# Side-chain choices in a minibinder against NimR

The target is the HTH-type transcriptional regulator NimR.

Target sequence: MDDPAERGTMQTWARRVGMSERTLARLLTQQTGMSFGRWRQQLHLMRAVKWLGTGASVQQVADGLGYESAGGFVTMFRKALGTPPGRYIAERRTAG

Starting binder sequence: MSEEERLSPEARRRALEFIGEALRILKSELRFHGFGGVAEVDSLLREVREADPEEVSDEEIVRKAEEVGRLLGDFLRREKERNRARRERR

Predicted complex (target, then binder):
Amino acid sequence: MDDPAERGTMQTWARRVGMSERTLARLLTQQTGMSFGRWRQQLHLMRAVKWLGTGASVQQVADGLGYESAGGFVTMFRKALGTPPGRYIAERRTAG
Amino acid sequence: MSEEERLSPEARRRALEFIGEALRILKSELRFHGFGGVAEVDSLLREVREADPEEVSDEEIVRKAEEVGRLLGDFLRREKERNRARRERR
């Protein structure tokens, strides 16, 4: 069961990361080869999947992740998951 | 990794919260799909909850972030392939 407060935490998350972002990014890059930006994008996608699965609209998810428009979010989501978010959630409901 | 900057305890706490959030989301999705790996994610969640930001090393935080990133990437790749397979069935 998902908590609406978790859905609305995008702005809080940006603040959580920002103060030491440069140092964390440096450490991650040096030890793993993975950029912090890529890691952050993966988490955004997971959060999107969770929020869509709990009933958030595509617009609500785009807003929560900080996209200026739903279109930008849809493009990112389709490239990463191979299907648009609206279709994704429709198919998820029928698959189970 | 103690050259010019080290994470402050506050930054370490925020990094641990960030990692924990990623793990909680992943756990929910693994259970939804009936995938294995929930026990491993639960073990990592316990480690994150028990970590003391005043004592945990920066290197340990980076190692956990790396492990979580790999798990997230694996899940997202599986979802992408599943979605592509659905589109190809007619």

All structures and mutation effects described here come from computation, and none was measured in the laboratory.

1. What does V62Q, in binder helix 3, do to the starting design? The variant is predicted to bind much more tightly and becomes the current lead. Valine lay against target L27, L28 and Q31, whereas glutamine meets T32 and M34, and the binder shifts on the target. A longer, polar side chain may suit the new placement, but several other contacts change too, so the gain cannot be assigned to any one of them.

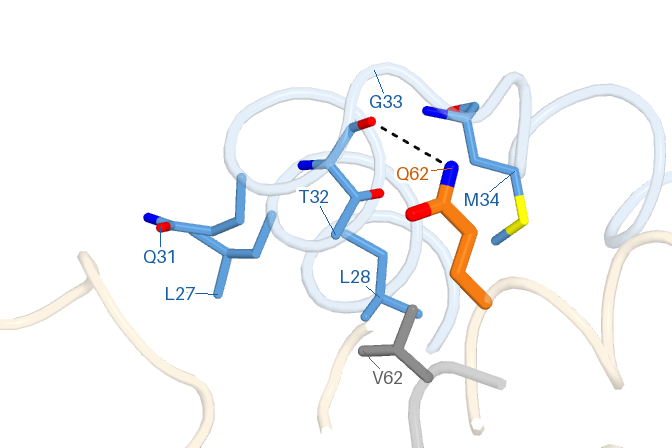
V62Q, with the old side chain in gray, the new one in orange, and target L27, L28, Q31, T32 and M34 in blue. In every panel, a dashed line is a polar contact in that particular model; the discussion ignores those that don't recur across predictions.

2. How does E79L, further along helix 3, fare against the current lead? The modelled interface improves, and the mutation is kept. Glutamate only grazed target L81 and Y88, while leucine settles against both and also reaches V49. This patch is largely hydrophobic, which probably favors a nonpolar side chain over a carboxylate that is costly to remove from water.

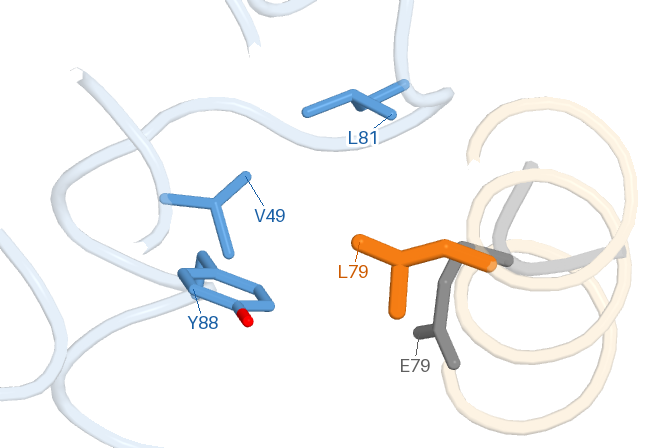
E79L beside target V49, L81 and Y88.

3. What follows when E29D shortens an acidic side chain in binder helix 1? The modelled interaction gets much weaker, so glutamate stays. It rests on target V49 and forms a salt bridge with R92. The aspartate variant cannot be placed reliably, leaving its contacts unknown. One inference is that the charge needs glutamate's extra methylene to reach its partner.

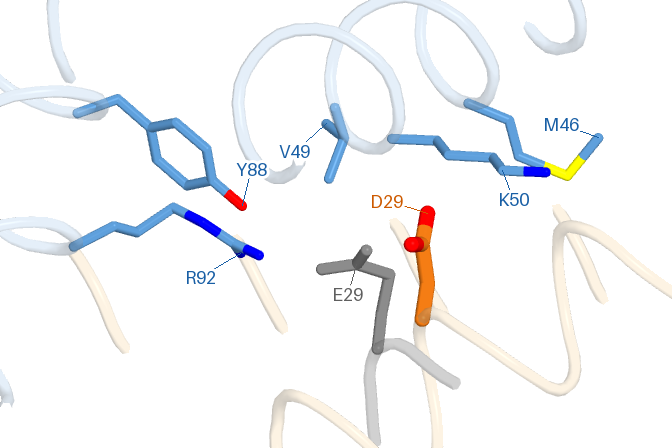
E29D with target M46, V49, K50, Y88 and R92.

4. Does L72M, in helix 3, make a difference? The binder is predicted to bind more tightly, and the mutation joins the current lead. Methionine keeps leucine's contacts with target Q42 and M46 and adds W39. Nearby, binder F75 gains target V49, although binder G69 loses a backbone hydrogen bond to target Q42. The longer, flexible chain plausibly fills space beside the tryptophan that branched leucine cannot.

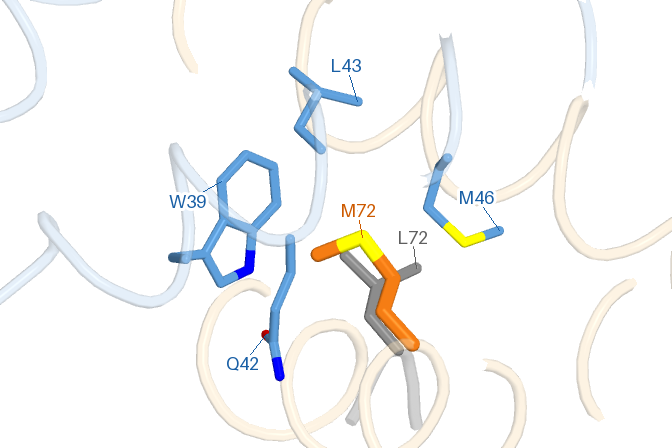
L72M among target W39, Q42, L43 and M46.

5. What is the effect of K80V in the same helix? The modelled interface deteriorates sharply, and lysine is retained. Lysine donates a hydrogen bond to the backbone of target K79 and lies along A80 and L81, whereas valine touches only L81. A short side chain with no donor apparently cannot hold the end of this target helix.

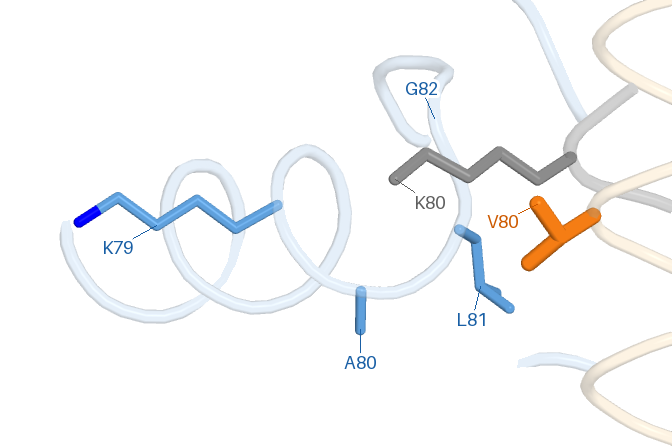
K80V next to target K79, A80, L81 and G82.

6. What happens when R86K exchanges one positive residue for another late in helix 3? Predicted binding is about the same, and the current lead stands. Arginine only brushes target E91 and A95, and lysine is similarly peripheral to target R87 and E91. Neither seems to contribute much.

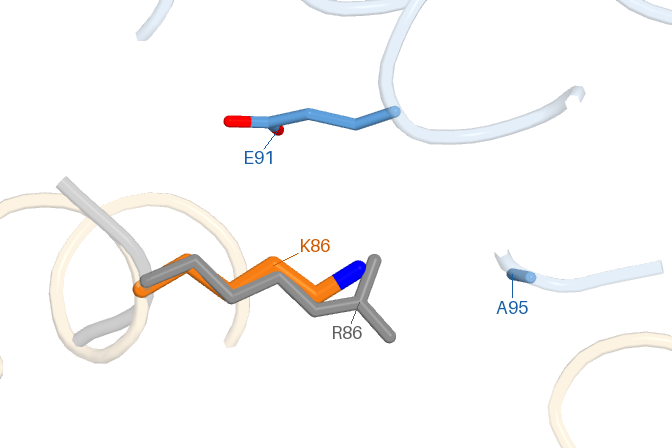
R86K with target E91 and A95.

7. How does the binder respond to F18L in helix 1? The modelled interaction is essentially unchanged, so phenylalanine remains. Both residues contact target E21, L24, W39 and L43. Leucine adds target W13, while binder A65 loses target F36. Hydrophobic bulk appears to be enough here, with no particular need for a ring.

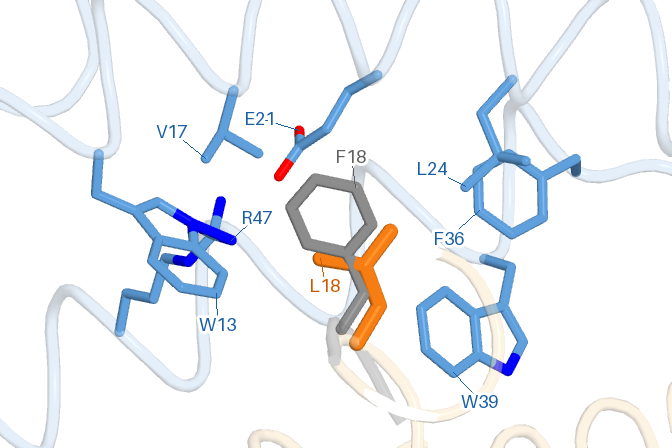
F18L amid target W13, E21, L24, F36 and W39.

8. What comes of L76Y in helix 3? The variant is predicted to bind more weakly and is set aside. Tyrosine preserves leucine's contacts with target Q42, L45, M46 and L81, and adds hydrogen bonds to the backbone of Q42 and M46. However, binder L79 loses target V49 and binder R87 loses target T83. The larger ring may disturb neighboring packing by more than its hydrogen bonds repay.

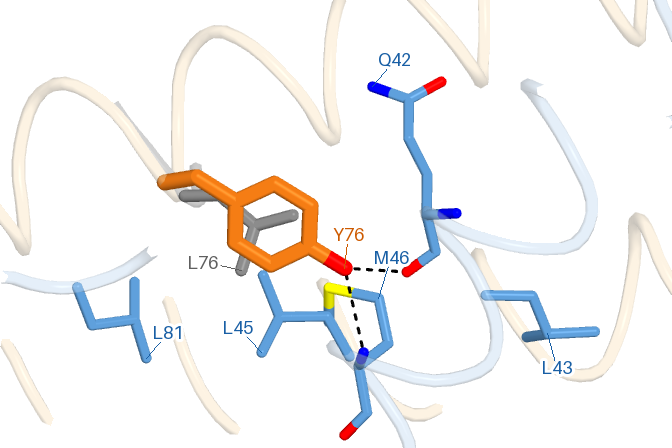
L76Y with target Q42, L45, M46 and L81.

9. Does E5F, in the binder's N-terminal loop, alter the result? The modelled interface is about as good as before, and the mutation is not adopted. Glutamate hardly reached target Q31, and the phenylalanine variant makes a backbone hydrogen bond to it. The ring itself finds no packing partner, which may explain the lack of benefit.

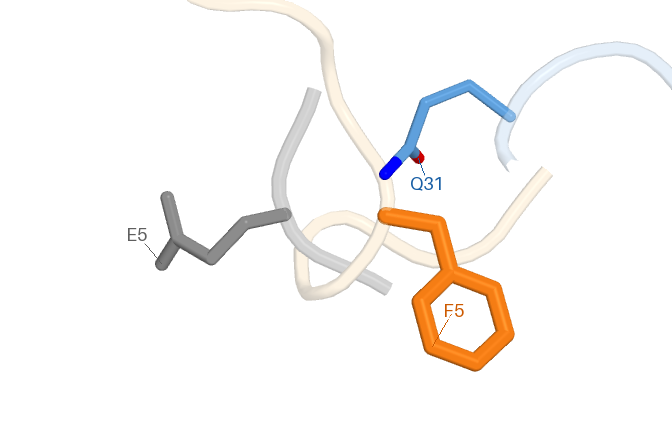
E5F near target Q31.

10. What does the charge reversal E29K do in helix 1? Predicted binding becomes far weaker, and the current lead is unchanged. No dependable pose emerges for this variant. Lysine cannot reproduce glutamate's salt bridge to target R92, and in the previous arrangement its positive charge would probably be repelled by that arginine.

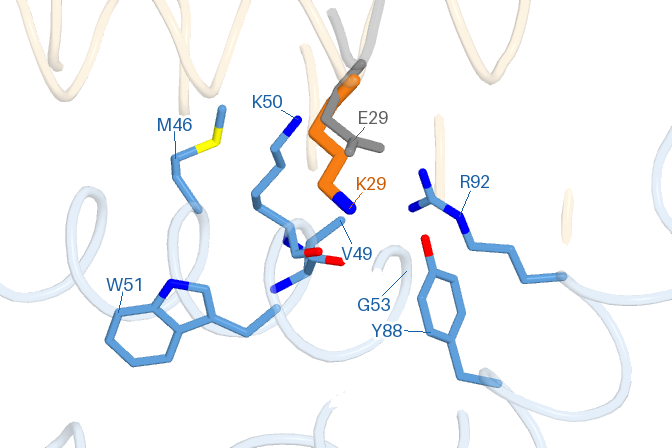
E29K, with the variant laid onto the earlier design's pose, beside target V49, K50, Y88 and R92.

11. How does L76E, in helix 3, compare with the current lead? The modelled interaction gets much weaker, so leucine stays. Where leucine touched target Q42, L45, M46 and L81, glutamate retains only L45. A charge is probably poorly accommodated in this mostly nonpolar site. Together with round 8, this suggests that both size and hydrophobicity matter here.

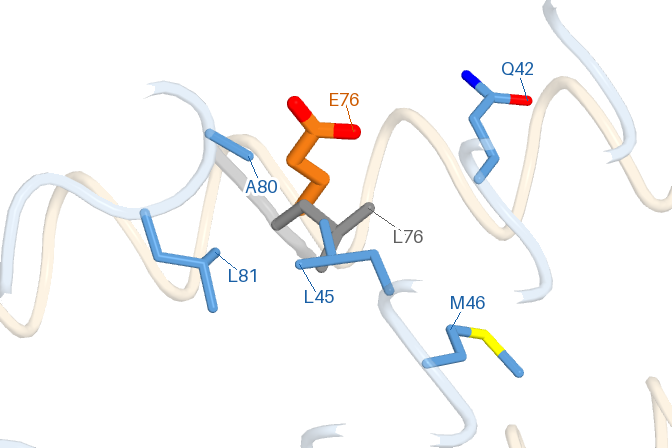
L76E among target Q42, L45, M46, A80 and L81.

12. What results from enlarging a small helix 3 residue through A65V? Predicted binding holds level, and alanine is kept. The backbone hydrogen bond to target W39 persists, while side-chain packing moves from target F36 to W39. This looks like an even trade between aromatic neighbors.

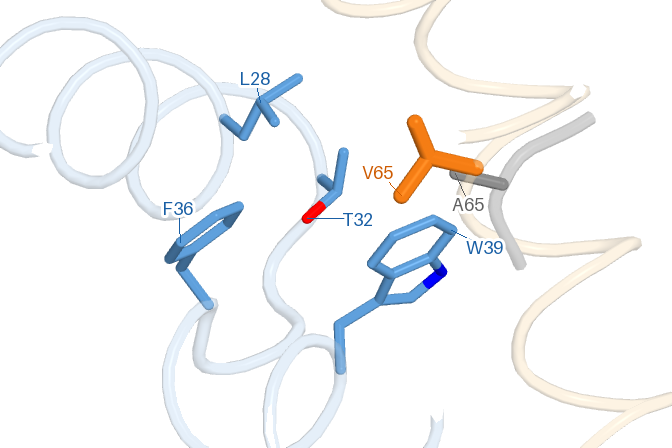
A65V with target L28, T32, F36 and W39.

13. What about R87W, near the binder's C-terminus? The modelled interaction is about as strong as before, and the mutation is left out. The binder's arginine hydrogen-bonds to the backbone of target G82 and touches target T83 and R87, the latter carrying the same charge. Tryptophan keeps only the contact with target R87. Relief from repulsion may offset the lost interactions.

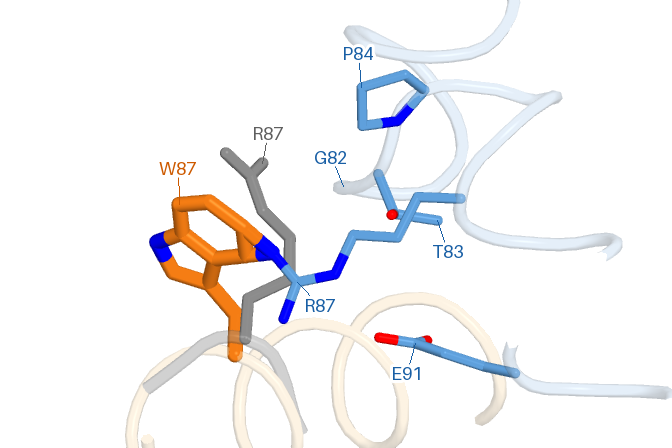
Binder R87W beside target G82, T83, P84, R87 and E91.

14. How does I25F play out in helix 1? The modelled interface deteriorates greatly, and isoleucine remains. Isoleucine fits against target M46, R47 and K50, whereas the phenylalanine variant has no trustworthy placement. The rigid ring may be too large to sit so close to the target helix, though there are no new contacts to confirm this.

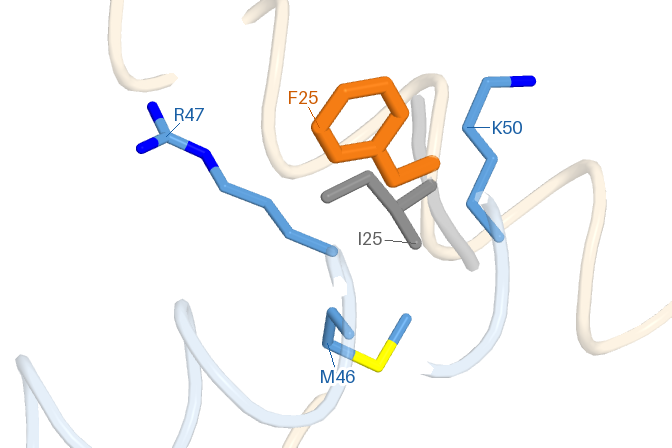
I25F with target M46, R47 and K50.

15. What happens when E29N puts a neutral amide in helix 1? The binder is predicted to bind more weakly, so glutamate is again retained. Asparagine touches target M46 and V49 and hydrogen-bonds to the M46 backbone, but the salt bridge to R92 is gone. Those contacts might explain why the loss is smaller than in rounds 3 and 10. All three substitutions are consistent with a need for both length and negative charge.

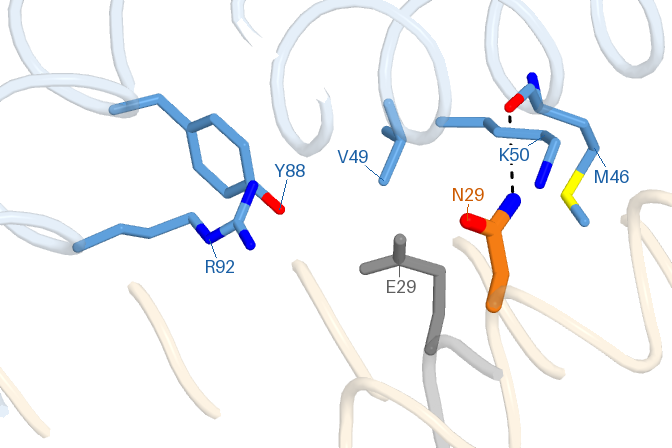
E29N near target M46, V49, K50, Y88 and R92.

16. Does L79F, in helix 3, change predicted binding? It stays much the same, and leucine is kept. Phenylalanine covers the same target residues, V49, L81 and Y88, while binder R87 loses its contact with target T83. Read alongside round 2, this suggests that the patch favors a hydrophobic residue but accepts either shape.

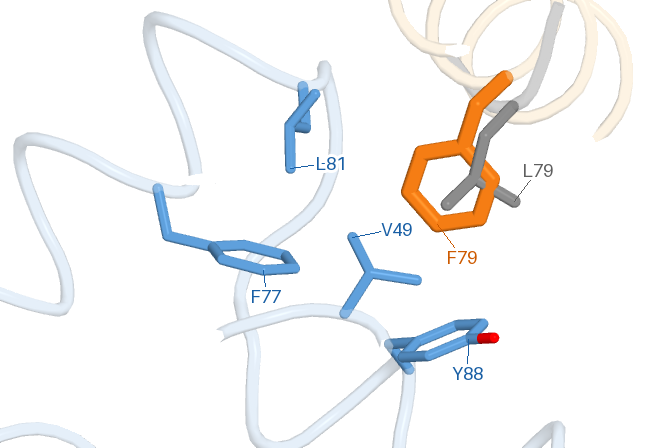
L79F against target V49, F77, L81 and Y88.

17. What does E3L do in the N-terminal loop? The modelled interaction shows no real change, and the current lead stands. Neither glutamate nor leucine makes a persistent contact with the target, so the added hydrophobic surface presumably has nothing to act on.

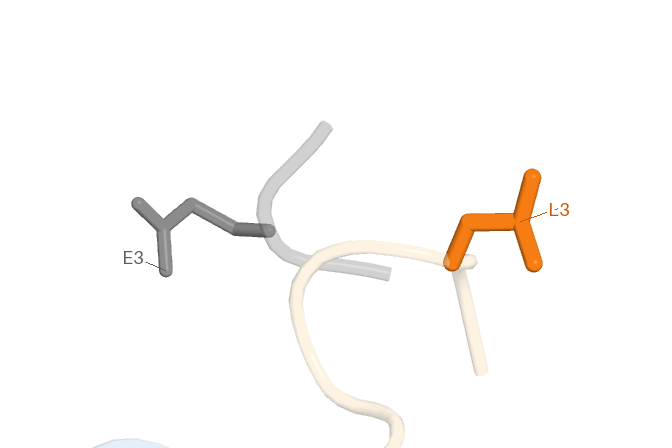
E3L, with the old binder laid onto the new pose and no target residue close enough to be drawn.

The best design overall carries V62Q/L72M/E79L. It is predicted to bind much more tightly than the starting design, and its interface is modelled with confidence.

Final binder sequence: MSEEERLSPEARRRALEFIGEALRILKSELRFHGFGGVAEVDSLLREVREADPEEVSDEEIQRKAEEVGRLMGDFLRRLKERNRARRERR

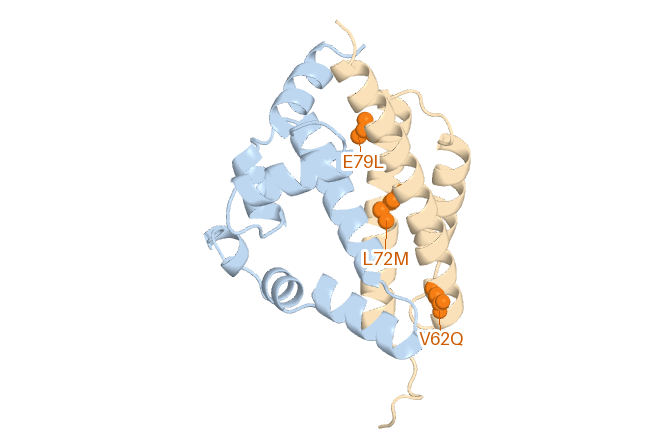
The whole final complex, with the target in pale blue, the binder in pale orange and the V62Q/L72M/E79L side chains as orange spheres.

Against NimR, the predictions favor a binder whose helices 1 and 3 cover the hydrophobic surface formed by target W39, L43, L45, M46, V49, L81 and Y88. On the binder, that means methionine at 72, leucine at 76, isoleucine at 25, and either leucine or phenylalanine at 18 and 79. Around this core they favor long polar side chains: glutamate at 29 to pair with target R92, lysine at 80 to reach the backbone of target K79, and glutamine at 62 beside target T32.

The predictions disfavor phenylalanine at binder position 25, tyrosine at 76, glutamate at 76 or 79, valine at 62 or 80, and a shorter, neutral or positive residue at 29. The substitutions tried at 3, 5, 65, 86 and 87 make little difference to predicted binding.